The target is the sulfur carrier subunit of molybdopterin synthase from Candidatus Bipolaricaulota, a small protein involved in making the molybdenum cofactor.

Target sequence: MKISVKLFGEFRAVVGADRLDLDLPEGTTCGEALRILAEREPVLGPLLFKEGRLREHLHVFVNGRNVAHLRGEATRLASGDAMTFFPPISGG

Its site has two kinds of surface. One is polar and largely charged, with K6, R12, D18, R19 and D21. The other is mostly aromatic and hydrophobic, with F8, H59, F61, F86, P88 and I89.

The binder is an antibody Fv, which starts as: VH: QVQLQQSGTELKKPGASVKISCKATGYTFTGYSIEWIKQRPGHGLEWIGEILPKYGNTNYNENFKGKATFTANTSSNTVYMQLSSLTSEDSAVYYCARSVGDIGLDYWGQGTLVTVSA VL: DIVMTQSQKFMSTSVGDRVSVTCKASQNIFYLLAWYQEKPGQSPKTLIYSGSSRASGVPDRFTGSASGTDFTLTITNVQSEDLAEYFCQQILFAPYTFGGGTKLEIK

This is the structural model for those sequences.
């Protein structure tokens, strides 16, 4: 299955692209997808994970929905899904 | 100096197609998405879609799937948008613009006027 | 799709005044909003990005602010060259939709 990933700020800067497509096994979760992404783009690893855990300050979205309101990292992906993640920046 | 230079004004009949070019200079062409924007009087700005030349991947607004097709030629630093099966609703100014993540669209082309009339 | 609503299509003001252009998102877009200025006969240009950051060369009389899903572009000490149409755009989720625009007229 194929999903798209939108990259912002530092994530875009270190990868050199603002979007990526990932080819994933059927039934892949968003947590598994983030780990596959970090294997493909190793510079993202330290930015996404600390001590094997997804960094607490990141918001992760699938099709515009925050995964914290779904099944978290266990949220299953489907072909054509759009995933994005970014750190919160306080307004103003 | 970043610059996006678009092809010139197009006058077309209904049912024809048109291909608009957007030539990029002054930056690393393959590293930034190019987005396409439609502007009709009284309808504001509509996002058509985007292409990232580095991988050739595209993303279309559902409203423009089957209408618009993007391609890129990395040897000429040029992206193209083809509009098919033209109708009067396709008469507009079309912009290409460079996308920079959380900045949005930082450089815009000069626009290309497309007029569709019998 | 995320709907961006600019409830004021036209606004009229005078040189030296303060004016606020508003934009409402149909859902949380965090800080991922840009403001564009389109002067007559010119291509749009970026004024404000990330909700409140001024683009290079933009005077400090232009400020962006947000409260929840309500975003405001404020122009203080309005100048005659501020005659333009102002658009917001959300840049979080495709399709990256625009507000309907607000035309600012200077008396």
């Amino acid at each position: 299955m194929k999903i798209s990933v939108k990259l912002f700020g530092e994530f875009r800067a270190v990868v050199g692209a603002d979007r990526l497509d990932l080819d994933l096994p059927e039934g892949t979760t968003c947590g598994e997808a983030l780990r596959i992404l970090a294997e493909r783009e190793p510079v993202l690893g330290p930015l996404l994970f600390k001590e094997g855990r997804l960094r607490e300050h990141l918001h992760v979205f699938v099709n515009g929905r925050n995964v914290a309101h779904l099944r978290g990292e266990a949220t299953r992906l489907a072909s054509g899904d759009a995933m994005t993640f970014f750190p919160p920046i306080s307004g103003g | 100096q970043v610059q996006l230079q678009q092809s010139g004004t197009e006058l077309k009949k209904p049912g024809a197609s048109v291909k608009i070019s957007c030539k990029a200079t002054g930056y690393t062409f393959t590293g930034y998405s190019i987005e396409w924007i439609k502007q009709r009087p009284g309808h504001g700005l509509e996002w058509i879609g985007e292409i990232l030349p580095k991988y050739g991947n595209t993303n279309y607004n559902e409203n423009f799937k089957g209408k618009a097709t993007f391609t890129a030629n990395t040897s000429s630093n040029t992206v193209y948008m083809q509009l098919s099966s033209l109708t009067s609703e396709d008469s507009a100014v079309y912009y290409c613009a460079r996308s920079v993540g959380d900045i949005g669209l930082d450089y815009w082309g000069q626009g290309t006027l497309v007029t569709v009339s019998a | 799709d995320i709907v961006m609503t600019q409830s004021q299509k036209f606004m009229s003001t005078s040189v030296g005044d303060r004016v606020s252009v508003t934009c409402k998102a149909s859902q949380n877009i965090f800080y991922l909003l840009a403001w564009y200025q389109e002067k007559p006969g010119q291509s749009p240009k970026t004024l404000i990005y990330s909700g409140s950051s001024r683009a290079s060369g933009v005077p400090d009389r232009f400020t962006g602010s947000a409260s929840g899903t309500d975003f405001t572009l404020t122009i203080t000490n309005v100048q005659s060259e501020d005659l333009a149409e102002y658009f917001c755009q959300q840049i979080l989720f495709a399709p990256y939709t625009f507000g309907g625009g607000t035309k600012l007229e200077i008396k």

Numbering is sequential along each chain. Antibody residues are labelled heavy or light, and unlabelled residues belong to the target. All structures and binding effects described here are predicted by computation, not measured.

Initially, heavy CDR-H2 lies along R19 and L20, with heavy E50 forming a salt bridge to R19, while light CDR-L1 and CDR-L3 cover the aromatic surface. Each step mutates the template, the best design so far, and is compared with it.

Step 1 pairs heavy G101->S with light L32->M, and the variant outperforms the starting design in silico. The CDR-H3 glycine only grazed the target, whereas serine nestles against K6, F8 and D18 and hydrogen-bonds to D18 and the L7 backbone. Light M32 keeps the leucine's contacts with F8 and F86. Heavy D102 gains a salt bridge to R12, though heavy S33 loses its bond to D18. The serine plausibly drives the gain, but neither mutation is tested alone. Both enter the template.

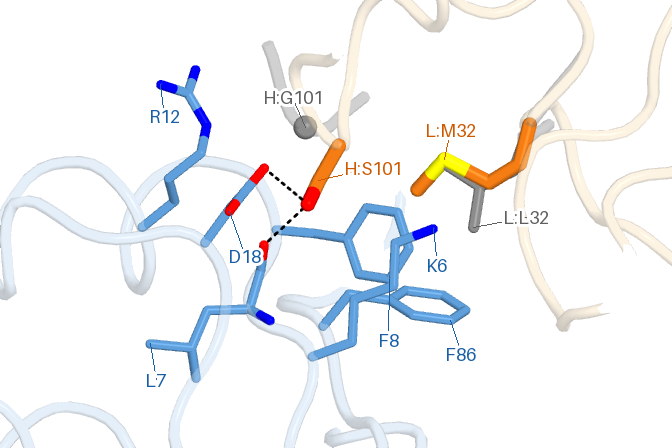
Heavy G101->S and light L32->M near K6, L7, F8, R12, D18 and F86, with old side chains gray, new ones orange and target residues blue. Dashes in these pictures mark polar contacts in a single prediction; the discussion ignores those that don't recur across predictions.

Step 2, heavy D102->H with light L92->M, ranks far lower. No reliable binding pose emerges. Histidine removes the negative charge that paired with R12, and methionine replaces a leucine resting against F8 and F86. Either could be responsible.

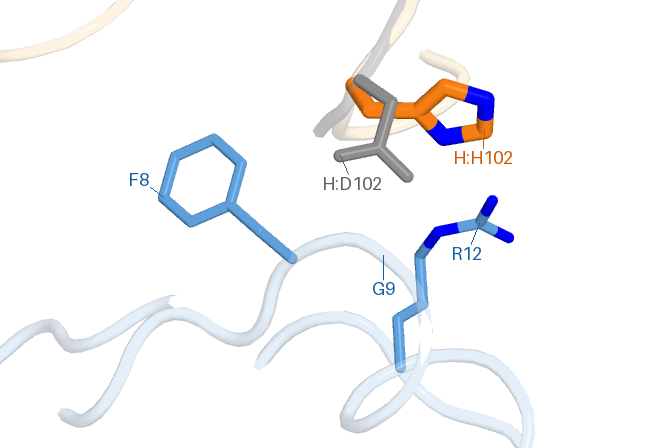
Heavy D102->H laid onto the earlier pose, with F8, G9 and R12.

In step 3, heavy N57->R alone ranks higher. The CDR-H2 asparagine hardly reached D21, but the longer, positive arginine forms a salt bridge with it and also contacts S4. This apparently outweighs the nearby like charge of R19, which now pairs with heavy E35 too. The arginine is kept.

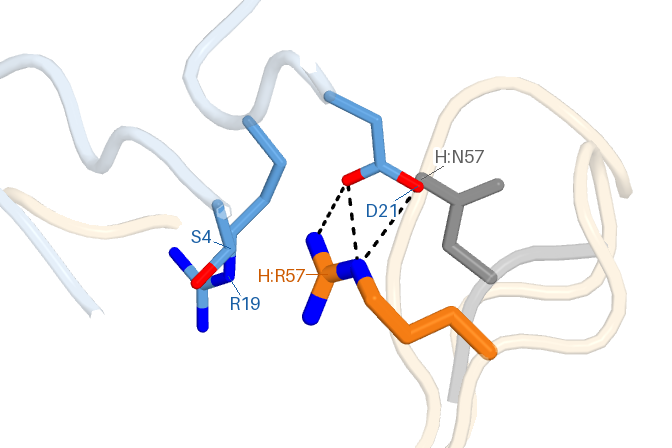
Heavy N57->R with S4, R19 and D21.

Step 4 introduces heavy L52->V and light I91->V, which together outperform the template in silico. Heavy V52 still leans on R19, and light V91 retains its backbone hydrogen bond to K6. Heavy S101 recovers a bond to D18 lost in step 3, while the heavy E35 salt bridge disappears. These contacts do not clearly explain the gain. Both valines carry forward.

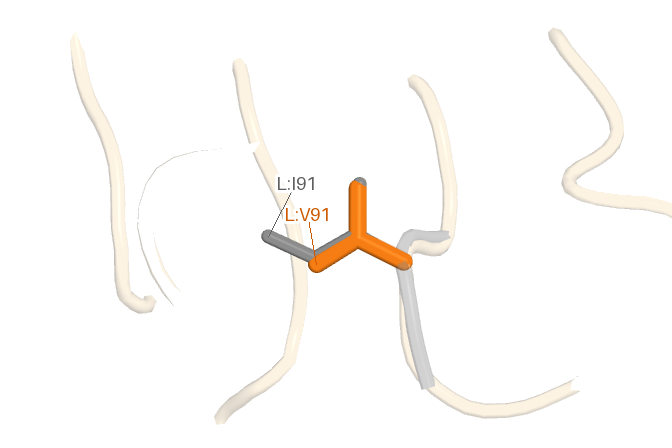
Light I91->V, with no target residue close enough to be drawn.

With heavy S33->I and light L92->Y, step 5 underperforms badly in silico. The complex cannot be modelled with confidence. Both side chains grow, one near R19 and the other against F8 and F86, so crowding is a possible cause.

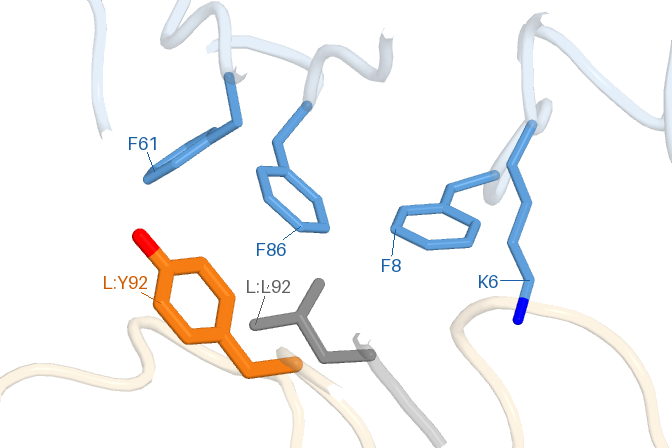
Light L92->Y with K6, F8, F61 and F86.

Step 6 combines heavy E50->P and heavy R57->K and ranks far lower. It yields no dependable pose. Proline cannot replace the glutamate's salt bridge to R19 and may distort the backbone. Lysine keeps the charge facing D21, but its own effect cannot be separated.

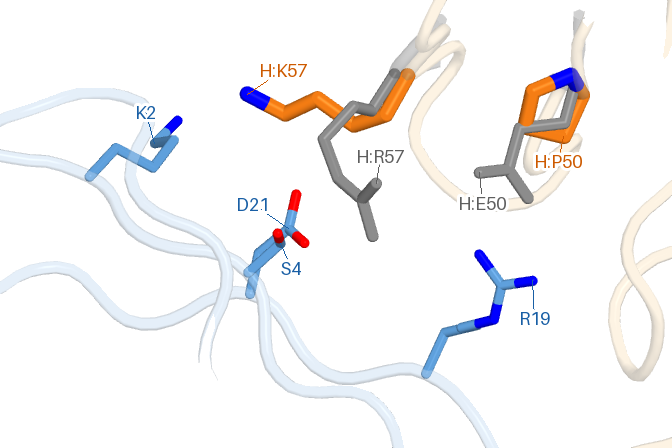
Heavy R57->K and heavy E50->P laid onto the earlier pose, with K2, S4, R19 and D21.

Heavy S99->Q and light Y31->F, in step 7, rank lower. The glutamine adds hydrogen bonds to K6 and R19, which serine lacked. However, light Y31 lay against I89 and S90, and phenylalanine only brushes I89. Extra hydrogen bonds do not guarantee a better design.

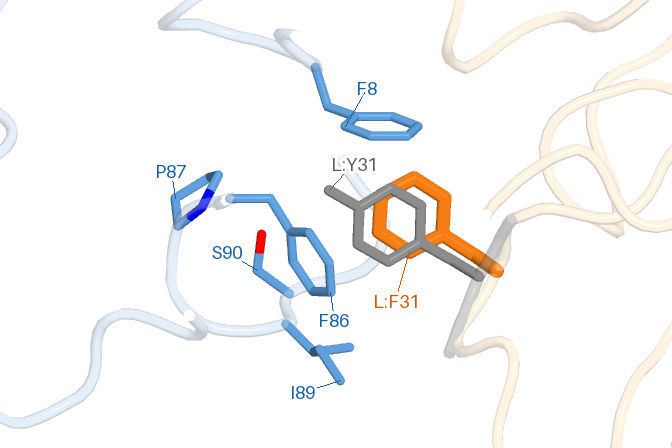
Light Y31->F with F8, F86, P87, I89 and S90.

Step 8 makes one mutation, light F93->S, and underperforms by a wide margin in silico. The CDR-L3 ring sat against F61 and G64, while serine merely skims N63 and G64. This suggests that covering F61 with a nonpolar side chain is a major part of the predicted binding.

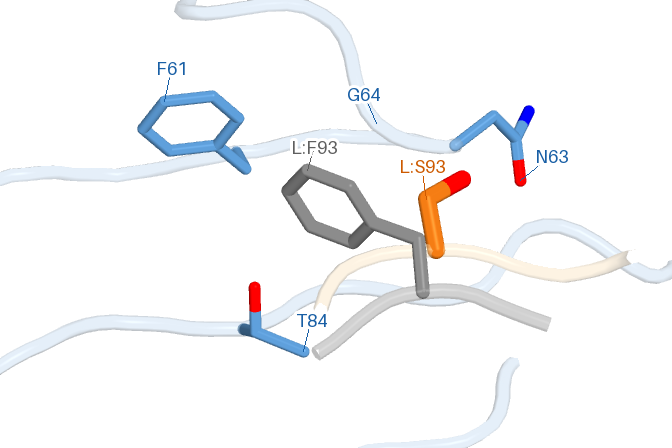
Light F93->S with F61, N63, G64 and T84.

In step 9, heavy S99->Y with light Y31->L ranks much lower. Heavy Y99 reaches K6 and R19 and hydrogen-bonds to K6, but light L31 makes no lasting contact. Light V91 also loses its bond to K6, and heavy S101 one to D18. As in step 7, new contacts at heavy 99 come with a weaker hold on I89.

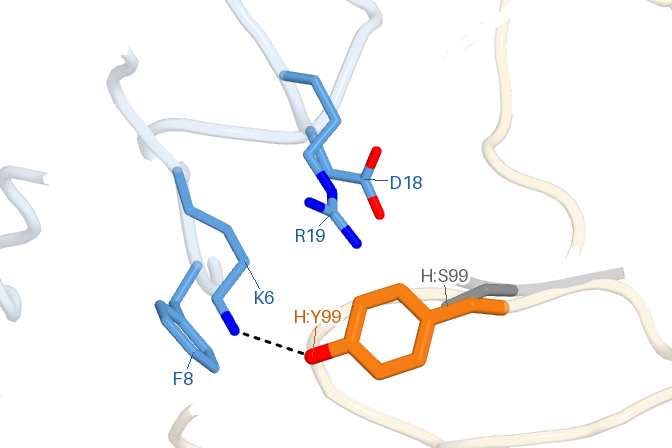
Heavy S99->Y with K6, F8, D18 and R19.

Step 10 tests light Y31->I alone, and it ranks about level with the template. Isoleucine keeps the I89 contact and trades S90 for G91. Neither ring nor hydroxyl seems essential here, perhaps provided that I89 stays covered. The template retains tyrosine.

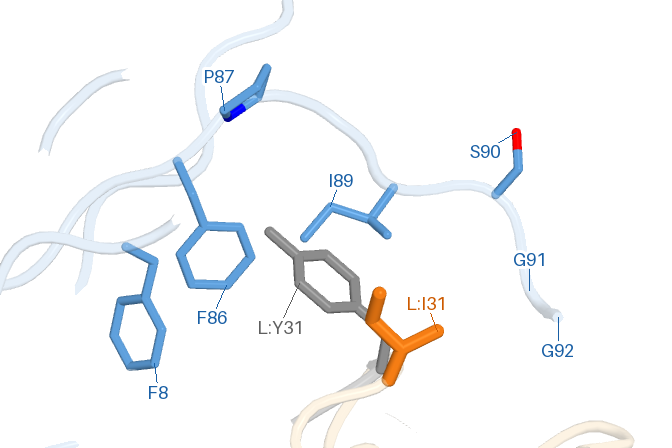
Light Y31->I with F8, F86, P87, I89, S90, G91 and G92.

Step 11 brings together heavy V52->P, heavy R57->K, heavy S101->V and light Y31->S, and strongly underperforms in silico. Its placement on the target is uncertain. Valine lacks the serine hydroxyl suited to the polar spot by D18, and the other mutations alter contact points for R19, D21 and I89, so no single cause stands out.

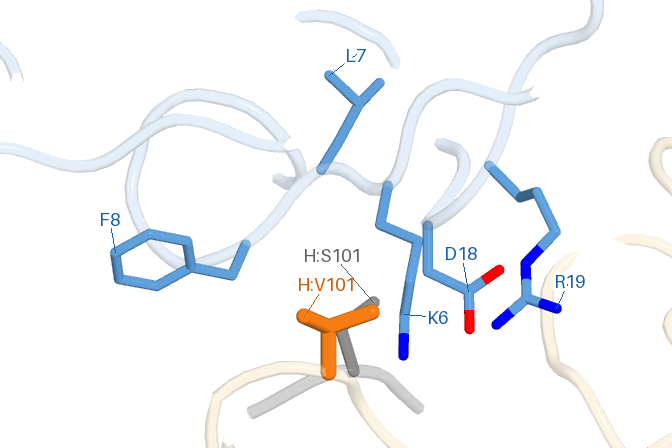
Heavy S101->V with K6, L7, F8, D18 and R19.

The step 12 variant, with heavy E35->D, heavy Y55->W, heavy D102->G and light F93->W, ranks far lower. No trustworthy complex results. Glycine removes the partner of R12. Bulkier tryptophans replace both the ring against F61 and a tyrosine that lay along L20 and hydrogen-bonded to R40 and the D21 backbone. Any of these could contribute.

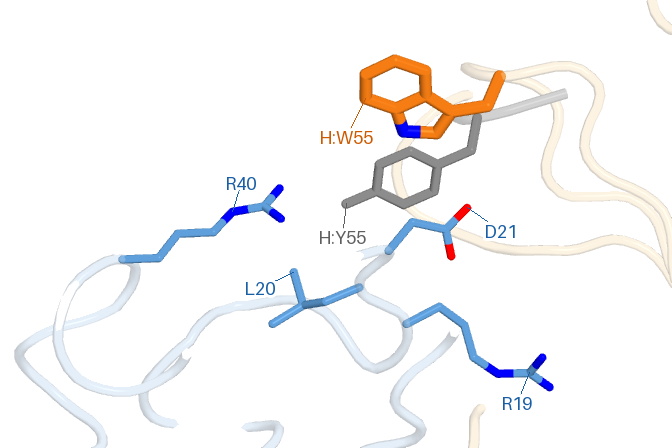
Heavy Y55->W laid onto the earlier pose, with R19, L20, D21 and R40.

Step 13 applies heavy P53->I, heavy K54->R, light F30->Y and light A94->P, and outperforms the template in silico. Light Y30 preserves the ring's contacts with H59, F61 and F86, adding a hydrogen bond to H59 and contact with P88. Heavy R54 only grazes the target, and heavy I53 and light P94 make no persistent contact. Heavy R57 and heavy S101 lose some contacts. The tyrosine is the most visible explanation, although it is not isolated. All four join the template.

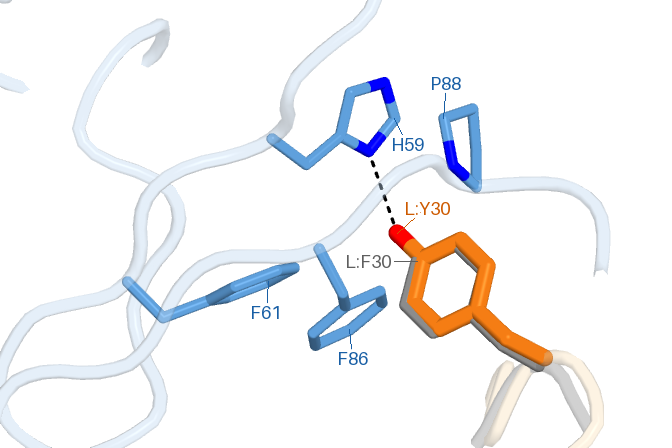
Light F30->Y with H59, F61, F86 and P88.

For step 14, heavy S101->F and light L92->I rank far lower. The model finds no convincing pose. A large nonpolar ring probably fits poorly in the serine's polar niche, and isoleucine changes the shape presented to F8 and F86.

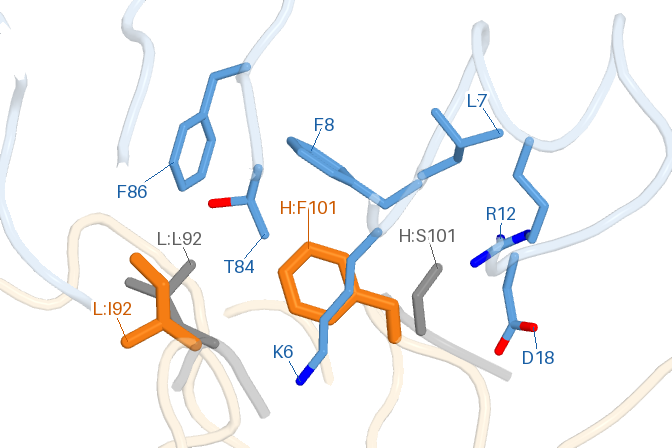
Heavy S101->F and light L92->I with K6, L7, F8, R12, D18, T84 and F86.

Step 15, heavy S33->M plus light Y31->L, underperforms heavily in silico. Methionine gains contact with D18 and R19, but leucine again fails to hold I89 and S90. Neighbouring light Y30 loses its H59 bond and P88 contact, suggesting that this edge of the interface loosens.

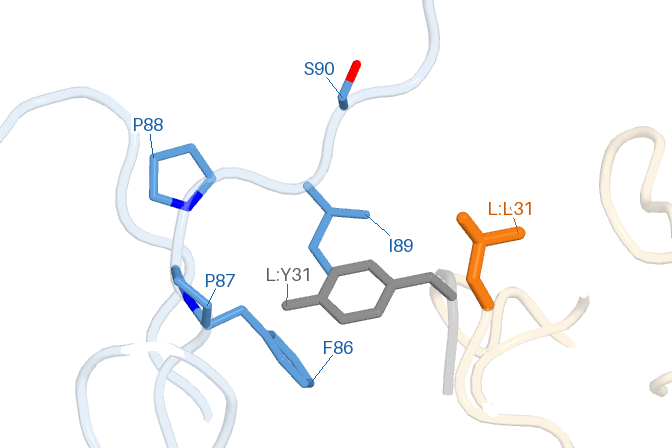
Light Y31->L with F86, P87, P88, I89 and S90.

Step 16 makes heavy S33->V, heavy R54->F, light Y30->F and light L92->I, and the result ranks far lower. The antibody shifts to another pose, with heavy F54 against P25 and light F30 just reaching R65. Light I92 leaves F8 and F86, and heavy D102 loses F8 and G9. Earlier templates held the site with light F30, so that reversion alone is an unlikely cause.

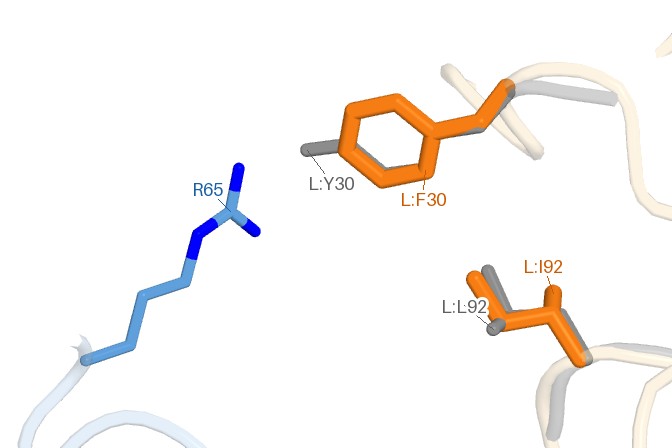
Light Y30->F and light L92->I with R65, the old binder laid onto the new pose.

The best design is the template from step 13, which ranks far higher than the start and has a confidently predicted interface. It carries heavy L52->V, P53->I, K54->R, N57->R and G101->S, and light F30->Y, L32->M, I91->V and A94->P.

Its sequences are: VH: QVQLQQSGTELKKPGASVKISCKATGYTFTGYSIEWIKQRPGHGLEWIGEIVIRYGRTNYNENFKGKATFTANTSSNTVYMQLSSLTSEDSAVYYCARSVSDIGLDYWGQGTLVTVSA VL: DIVMTQSQKFMSTSVGDRVSVTCKASQNIYYMLAWYQEKPGQSPKTLIYSGSSRASGVPDRFTGSASGTDFTLTITNVQSEDLAEYFCQQVLFPPYTFGGGTKLEIK

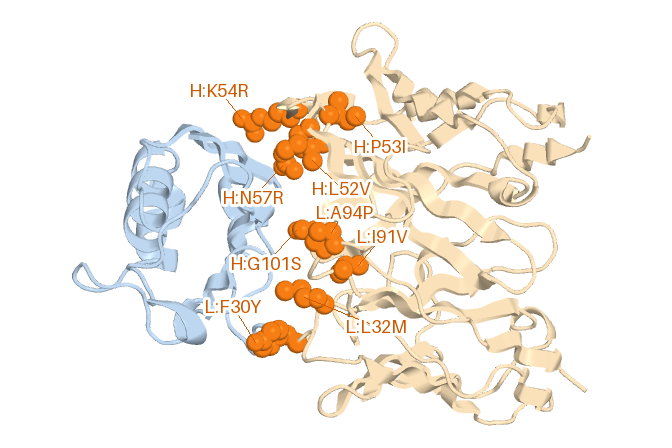
The whole final complex, with the target pale blue, the binder pale orange and side chains that differ from the start as orange spheres.

On the target's polar surface, the predictions favor matched charges: arginine at heavy 57 for D21, glutamate at heavy 50 for R19 and aspartate at heavy 102 for R12. They also favor a small, polar serine at heavy 101 beside L7 and D18, with tyrosine at heavy 55 along L20.

On the hydrophobic surface, they favor phenylalanine at light 93 against F61, tyrosine at light 30 by H59, and methionine at light 32 with leucine at light 92 over F8 and F86. Light 31 can cover I89 with either tyrosine or isoleucine.

The clearest thing to avoid is replacing the light F93 ring with a small polar residue. Variants that remove the heavy-chain acids at 50 or 102, replace light L92, put leucine at light 31, make heavy 101 hydrophobic, or enlarge heavy 33 or 99 also rank lower. Each of those changes comes with other mutations, so these warnings are less certain.